Researcher: The target is a polyketide synthase, or possibly one domain of it, and the binder is a nanobody.

The target sequence is MHHALIVARMAPQSAQDIAGVFAASDRGELPHLVGVTQRSLFQFGDVYMHFIEAEQDPGPAIAKVTGHPEFVDISRKLEAYVSPYDPQTWRSPRDAMARCFYHWERD

The starting nanobody is QWQLVESGGGLVQAGGSLRLSCTASGFIIEFFLTGWYRQTAGNEREWVAFILPGGDTKYADSVKGRFTISRDNAKNTVYLQMNSLKPEDTAVYYCAAQDPYVYKRSWGQGTPVTVSS

Predicted structure:
Amino acid sequence: MHHALIVARMAPQSAQDIAGVFAASDRGELPHLVGVTQRSLFQFGDVYMHFIEAEQDPGPAIAKVTGHPEFVDISRKLEAYVSPYDPQTWRSPRDAMARCFYHWERD
Amino acid sequence: QWQLVESGGGLVQAGGSLRLSCTASGFIIEFFLTGWYRQTAGNEREWVAFILPGGDTKYADSVKGRFTISRDNAKNTVYLQMNSLKPEDTAVYYCAAQDPYVYKRSWGQGTPVTVSS
Repeated sequence: MHHALIVARMAPQSAQDIAGVFAASDRGELPHLVGVTQRSLFQFGDVYMHFIEAEQDPGPAIAKVTGHPEFVDISRKLEAYVSPYDPQTWRSPRDAMARCFYHWERD
Repeated sequence: QWQLVESGGGLVQAGGSLRLSCTASGFIIEFFLTGWYRQTAGNEREWVAFILPGGDTKYADSVKGRFTISRDNAKNTVYLQMNSLKPEDTAVYYCAAQDPYVYKRSWGQGTPVTVSS
């Protein structure tokens, strides 16, 4: 299994709106096309954290579906709520990806 | 600051060609969903063509076979080659780029294209 954590800013009162967008989209084709097995959204103040567990590396898989109608739709809806964590340093999607520096699993 | 600047619009006769350019500053256009929209007076912007981070392209049915989108990553620039232009292609053309993780979308200010019959 592959894991990714996207970190950004969010409008503080937008959690239900964001959750609704993903709840609708997760009933569609995108989770199967990307191979997503878990999605969790976390808020801490104005910080947005999006955890993905997937059967494949979600980076390349998401890049292949960014033009899919369902992805374009969620992107249009979410742009009002989500923004780069640090606008001064953000230049590419990779700059929103948290670095995993420790992993442990129980056998 | 994140900016997109379009150029290459103008007046052209039907059957003619134009090449639009869109240059990004403040971000690396290669990694975004980038494309062209167009807008006529009184209407919403309509999608024309996209180029994906991996280089795959998609086109609206109305422009397939006539328009080609391409990207020069070294120049941080996306192009729209418009051939066999028709009067119905008359619009203001906008470049847009959208991030897949934080969904931030940037728009250019638009470049007008007029196709005379």

Where do they meet?

Modeller: At a site built from helices, strands and loops. Numbering each chain sequentially, without an antibody scheme, the binder's CDR3 loop reaches target strand residues I6 and A8 and helix residues S75 to E79. Its CDR1 lies along the target's W90 to P93 loop, and CDR2 sits near target A63 and G67. The structures and binding effects, however plausible, are computed rather than measured.

Researcher: How does binding shift, if at all, with V102→P?

Modeller: Sharply downward, in the prediction. This CDR3 valine rests against target A8, S83, P84 and W90, whereas the proline design cannot be placed reliably. Proline restricts the backbone and may distort the loop.

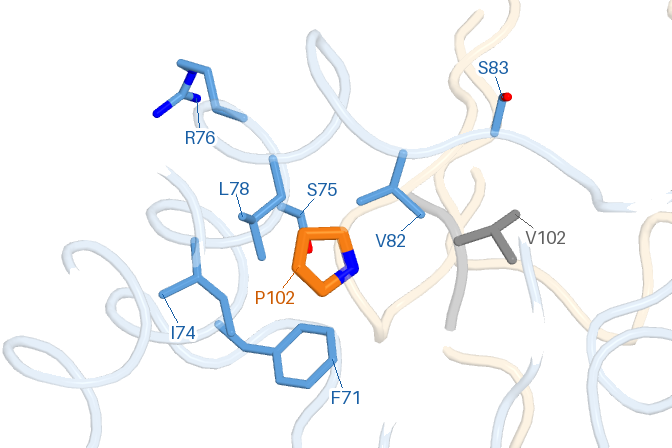
V102→P overlaid on the earlier pose near target L78, V82 and S83, with the old side chain gray, the new one orange and target residues blue. These views use one predicted model apiece and draw its polar contacts as dashes; the text follows the consensus of the predictions, so the two can differ.

Researcher: Does F31→S hold onto the target as well as before?

Modeller: No, it is predicted to hold less well. Either CDR1 residue touches target P93, but with serine, binder framework residue W2 loses target P84, P87 and a hydrogen bond to W90's backbone. The larger ring may help seat this edge.

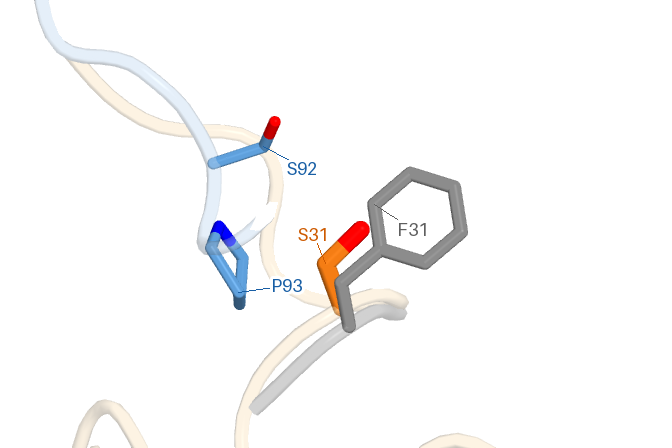
F31→S beside target S92 and P93.

Researcher: Would F27→Q outcompete the running best?

Modeller: Plausibly not; they look evenly matched. In CDR1, phenylalanine leans on target R91, which glutamine only grazes. Binder W2 loses contacts while binder D99 gains a hydrogen bond to target W90, perhaps compensating. The starting design stays.

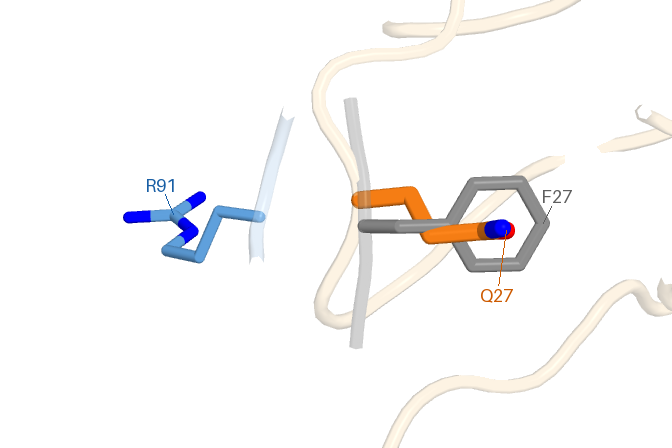
F27→Q beside target R91.

Researcher: Which way does P53→A move binding?

Modeller: The computed shift is downward. The CDR2 proline sits against target A63, while alanine finds no lasting contact, and binder W2 slips off target P84 and P87. Proline probably supplies both packing and loop shape.

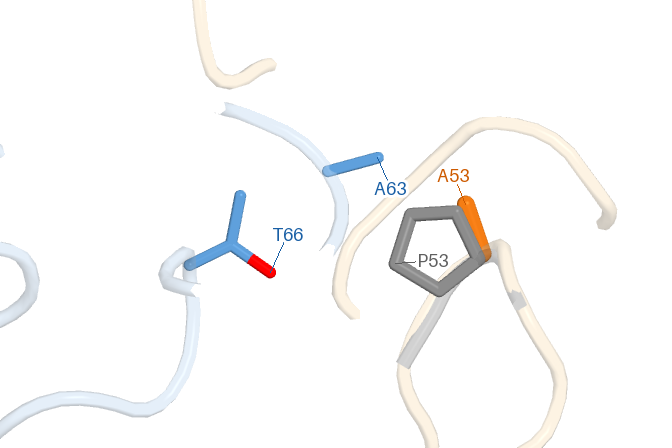
P53→A near target A63 and T66.

Researcher: Does K58→Q hold on as well?

Modeller: Yes, and even better by prediction, so it becomes the running best. The CDR2 lysine only brushes target G67 and H68. Glutamine settles against G67 and hydrogen-bonds to its backbone, and binder F50 gains contact with target V72. A neutral amide seems well suited to the backbone that glycine leaves accessible.

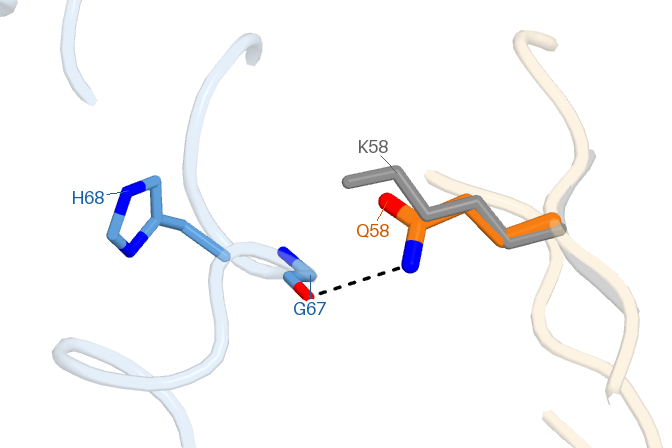
K58→Q beside target G67 and H68.

Researcher: Would adding F50→Y beat that design?

Modeller: Probably not; the predictions are level, so F50 stays. Both rings at this CDR2 position meet target V72, and the hydroxyl adds no evident interaction.

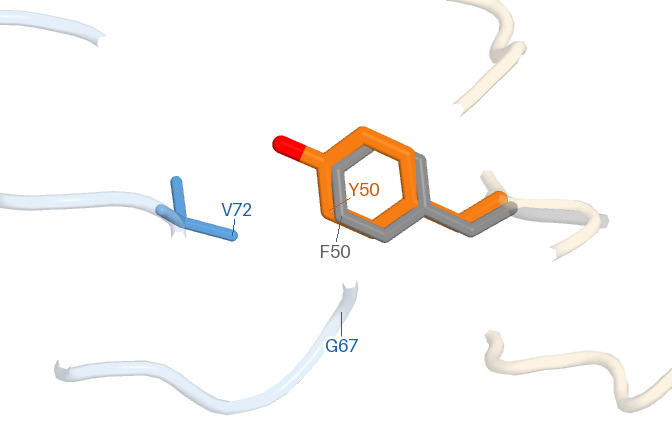
F50→Y near target G67 and V72.

Researcher: How does binding respond to F31→H?

Modeller: It is predicted to fall steeply. Histidine keeps target P93 and adds a hydrogen bond to S92. However, binder W2 loses target P87, binder F50 loses target V72, and binder Q98 loses its bond to target S75's backbone. With serine also worse, this position appears to prefer a nonpolar ring.

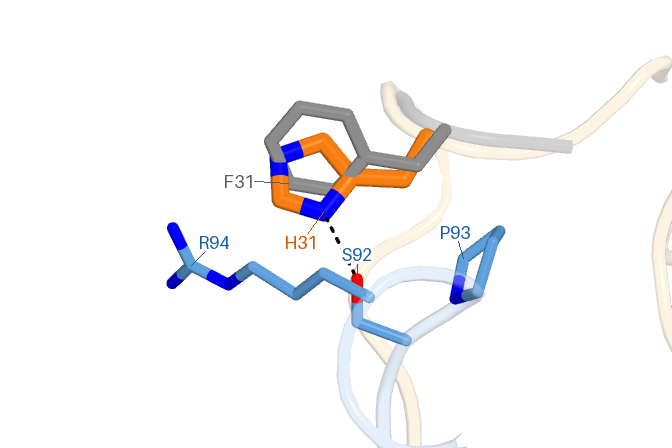
F31→H beside target S92, P93 and R94.

Researcher: Is the hold as good with L33→Q?

Modeller: No, the modelled hold is far weaker. The CDR1 leucine lies against target T66 and G67. Glutamine hydrogen-bonds to both, yet binder W2, F50 and Q98 suffer the same losses as with F31→H. Satisfying the new polar group may pull the binder out of register.

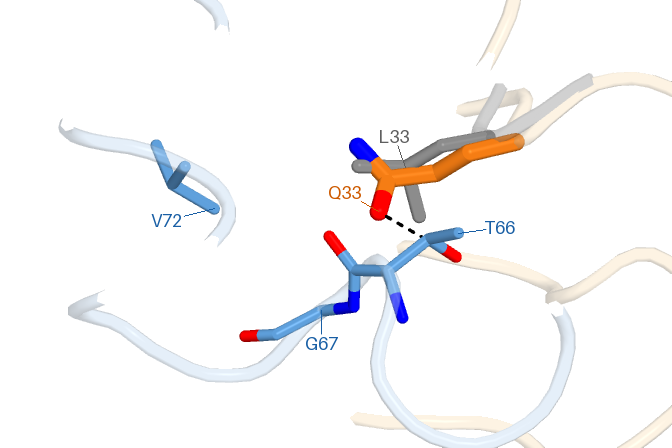
L33→Q near target T66, G67 and V72.

Researcher: Would Y101→F outcompete the running best?

Modeller: No, it would be expected to lose. Both rings at this CDR3 position contact target I6, I62, P93 and M97. The hydroxyl seems to matter, though the contacts do not show why.

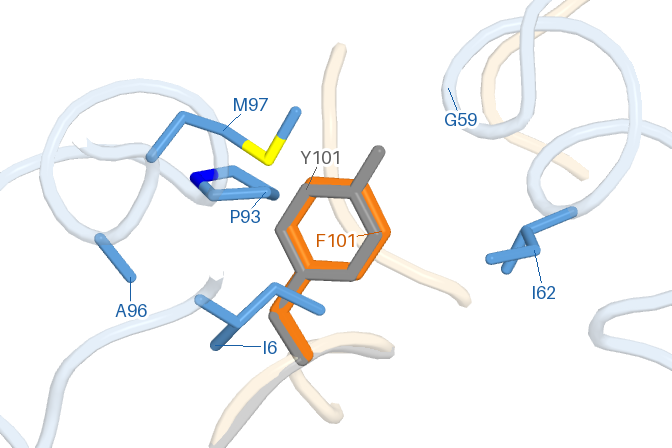
Y101→F among target I6, I62, P93 and M97.

Researcher: Does binding shift with D99→M?

Modeller: Yes, far downward in the prediction. The CDR3 aspartate touches target W90 and P93; methionine keeps only W90. Some contacts form elsewhere, but binder W2, L33 and F50 lose target P87, G67 and V72, respectively. The longer, uncharged side chain may rearrange the loop at its neighbours' expense.

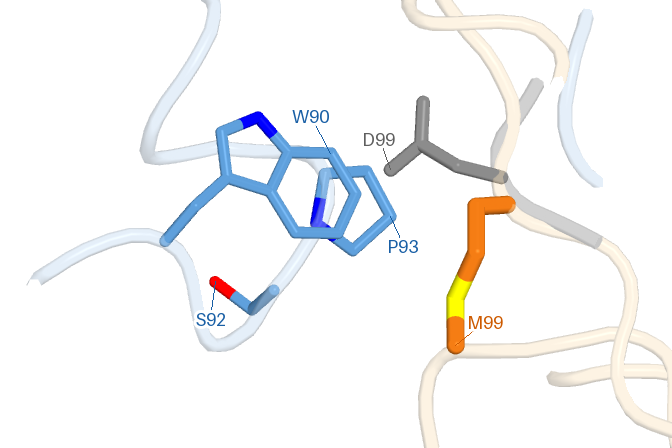
D99→M near target W90, S92 and P93.

Researcher: Does R105→H grip the target equally well?

Modeller: No, its predicted grip is weaker. The CDR3 arginine forms a salt bridge with target E79. Histidine hydrogen-bonds to target S75 and E79 instead, while binder Q98 loses its bonds to both and binder Y103 loses E79. Mostly neutral histidine seems a poor substitute for the charge pair.

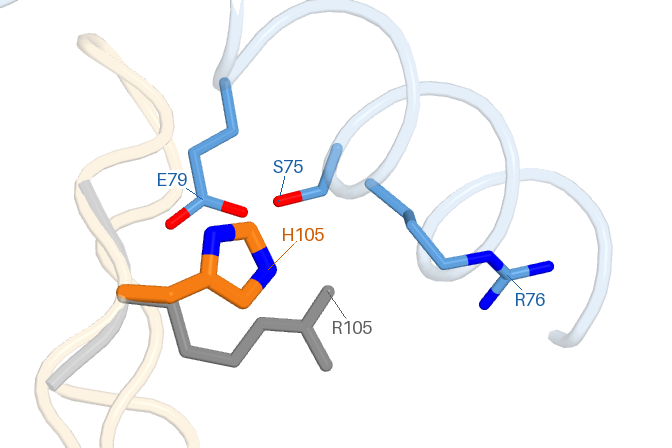
R105→H beside target S75, R76 and E79.

Researcher: Would L33→K win against the running best?

Modeller: No, it is predicted to lose heavily. Lysine keeps target T66 but gives up G67, while binder F50 and Q98 part from target V72 and S75. Since glutamine also fares badly, this spot probably needs a hydrophobic side chain.

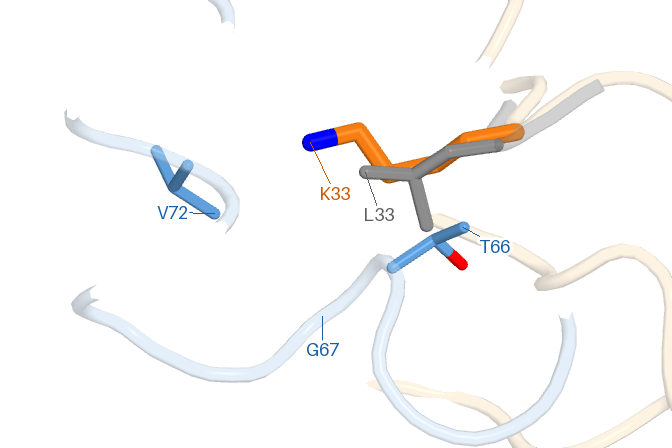
L33→K near target T66, G67 and V72.

Researcher: What shift, if any, comes with Y103→F?

Modeller: Essentially none is predicted, and tyrosine stays. Both CDR3 rings cover target S75, L78, E79 and V82, with phenylalanine also reaching F22. The ring apparently does the work here.

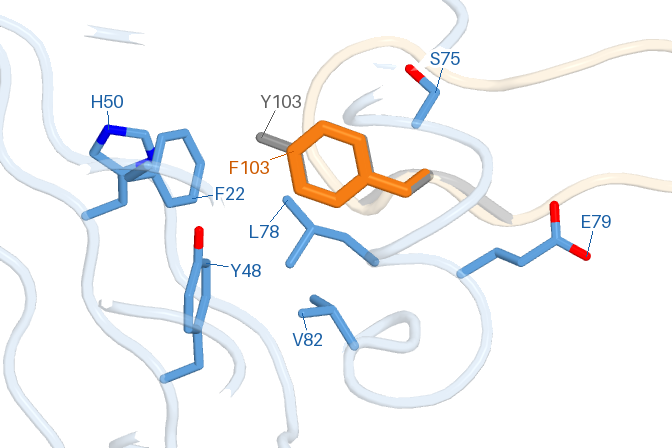
Y103→F among target F22, S75, L78, E79 and V82.

Researcher: Does G26→R hold on as well as before?

Modeller: Yes, just as well in the model. The CDR1 glycine skims target W90 and R91. Arginine hydrogen-bonds to target Q88's backbone and, through its own backbone, to R91. Ordering a long, flexible side chain may cancel that gain, and the mutation is not kept.

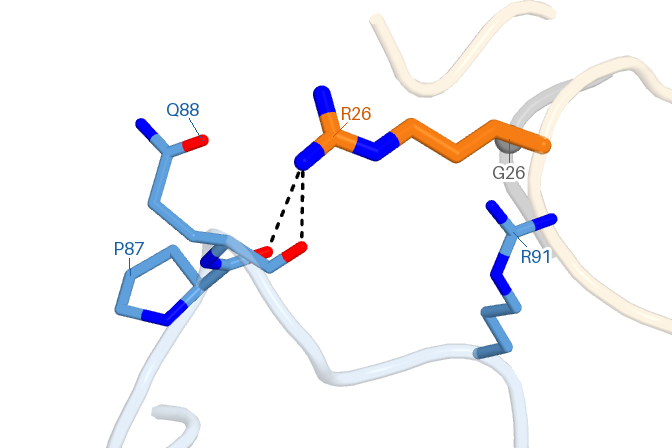
G26→R near target P87, Q88 and R91.

Researcher: Would Q98→R outcompete the running best?

Modeller: No, the prediction has it losing. The CDR3 glutamine hydrogen-bonds to target E79 and the backbone of S75. Arginine keeps the S75 bond and forms a salt bridge with E79, but binder W2, V102 and R105 lose packing against target P87, A8 and E79, respectively. A second arginine may crowd this glutamate.

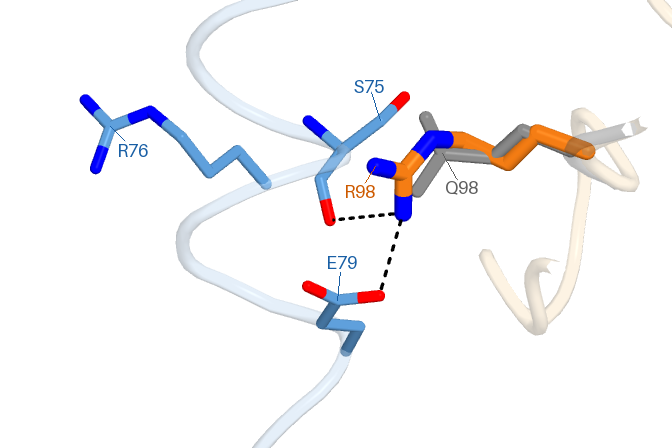
Q98→R beside target S75, R76 and E79.

Researcher: How does binding move with F32→Q?

Modeller: Upward, by prediction, so this mutation joins K58→Q in the running best. The CDR1 phenylalanine presses on target W90, S92 and P93, whereas glutamine only grazes W90 and P93. Binder I28 gains target S92, and binder V102 loses target S83. Less bulk may let CDR1 settle, but the contacts alone do not explain the gain.

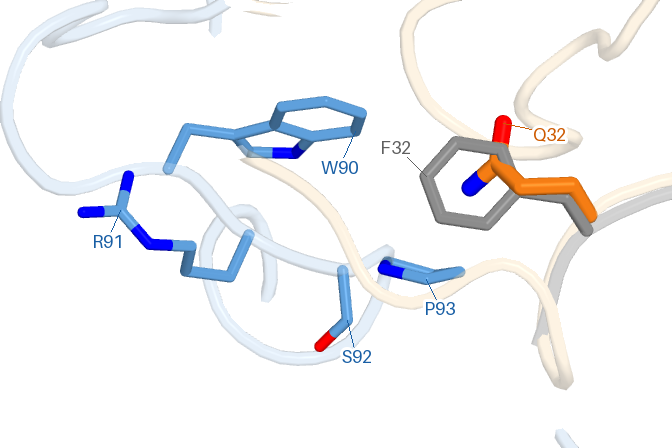
F32→Q beside target W90, R91, S92 and P93.

Researcher: Does that design hold on as well with Y103→E?

Modeller: No, it is predicted to hold far less well. Tyrosine spans target S75, L78, E79 and V82, while the glutamate design has no dependable placement. Removing the ring and putting negative charge near target E79 probably both hurt.

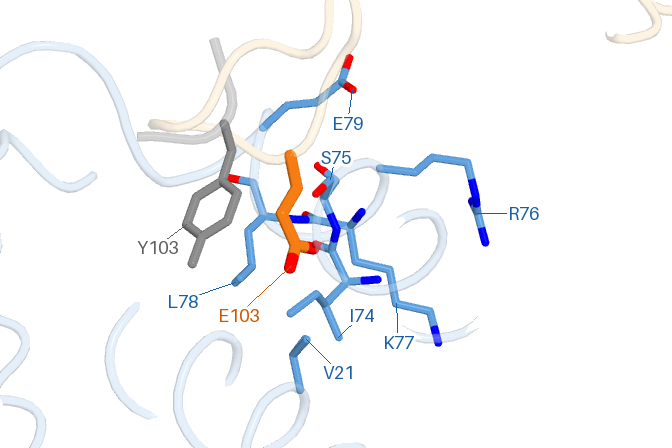
Y103→E overlaid on the earlier pose near target S75, L78 and E79.

Researcher: Would Y103→F, now alongside F32→Q, beat the running best?

Modeller: Plausibly not; they are again computed as evenly matched, so tyrosine remains. Phenylalanine preserves the contacts with target S75, L78, E79 and V82, further suggesting that this hydroxyl is dispensable.

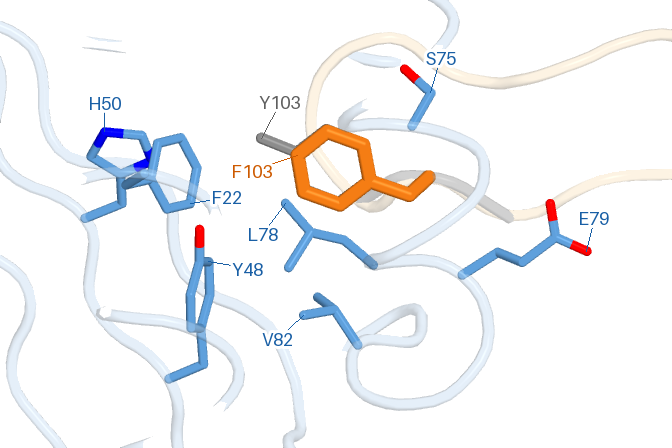
Y103→F among target S75, L78, E79 and V82.

Researcher: How does binding shift, if at all, with Y101→S?

Modeller: The predicted drop is large. Tyrosine reaches target I6, I62, P93 and M97, but serine yields no trustworthy arrangement of the complex. It is probably too small and polar to fill that hydrophobic pocket.

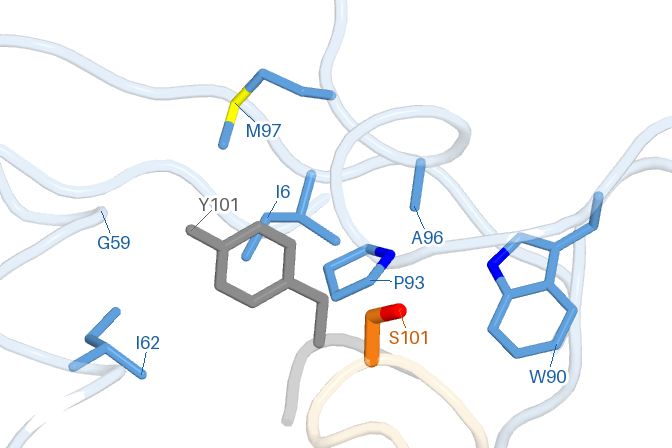
Y101→S overlaid on the earlier pose near target I6, I62, P93 and M97.

Researcher: Which design is best overall?

Modeller: The one carrying K58→Q/F32→Q, which has a confidently modelled interface and is predicted to bind far better than the start.

Its sequence is QWQLVESGGGLVQAGGSLRLSCTASGFIIEFQLTGWYRQTAGNEREWVAFILPGGDTQYADSVKGRFTISRDNAKNTVYLQMNSLKPEDTAVYYCAAQDPYVYKRSWGQGTPVTVSS

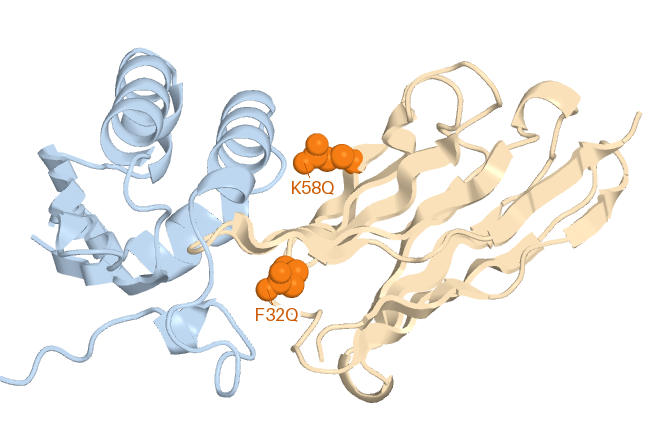
The whole final complex, with the target pale blue, the binder pale orange and the K58→Q/F32→Q side chains as orange spheres.

Researcher: What does this target want from a binder?

Modeller: The predictions favor a CDR3 that fills its hydrophobic surfaces: tyrosine at binder position 101 against target I6, I62 and M97, valine at 102 against target A8 and W90, and either tyrosine or phenylalanine at 103 against target L78 and V82. Around that core, they favor binder D99 beside target W90, with binder Q98 and R105 offering target E79 a hydrogen bond and a salt bridge.

In the binder's other loops, they favor nonpolar F31, L33 and P53, glutamine at 58 to meet target G67's backbone, and glutamine over phenylalanine at 32. Binder positions 26, 27 and 50 tolerate the substitutions tried.

They argue against proline at binder position 102, serine at 101, negative charge at 103, methionine at 99, arginine at 98, and polar replacements at 31 or 33. Here, a new hydrogen bond tends not to improve predicted binding when established contacts are lost elsewhere.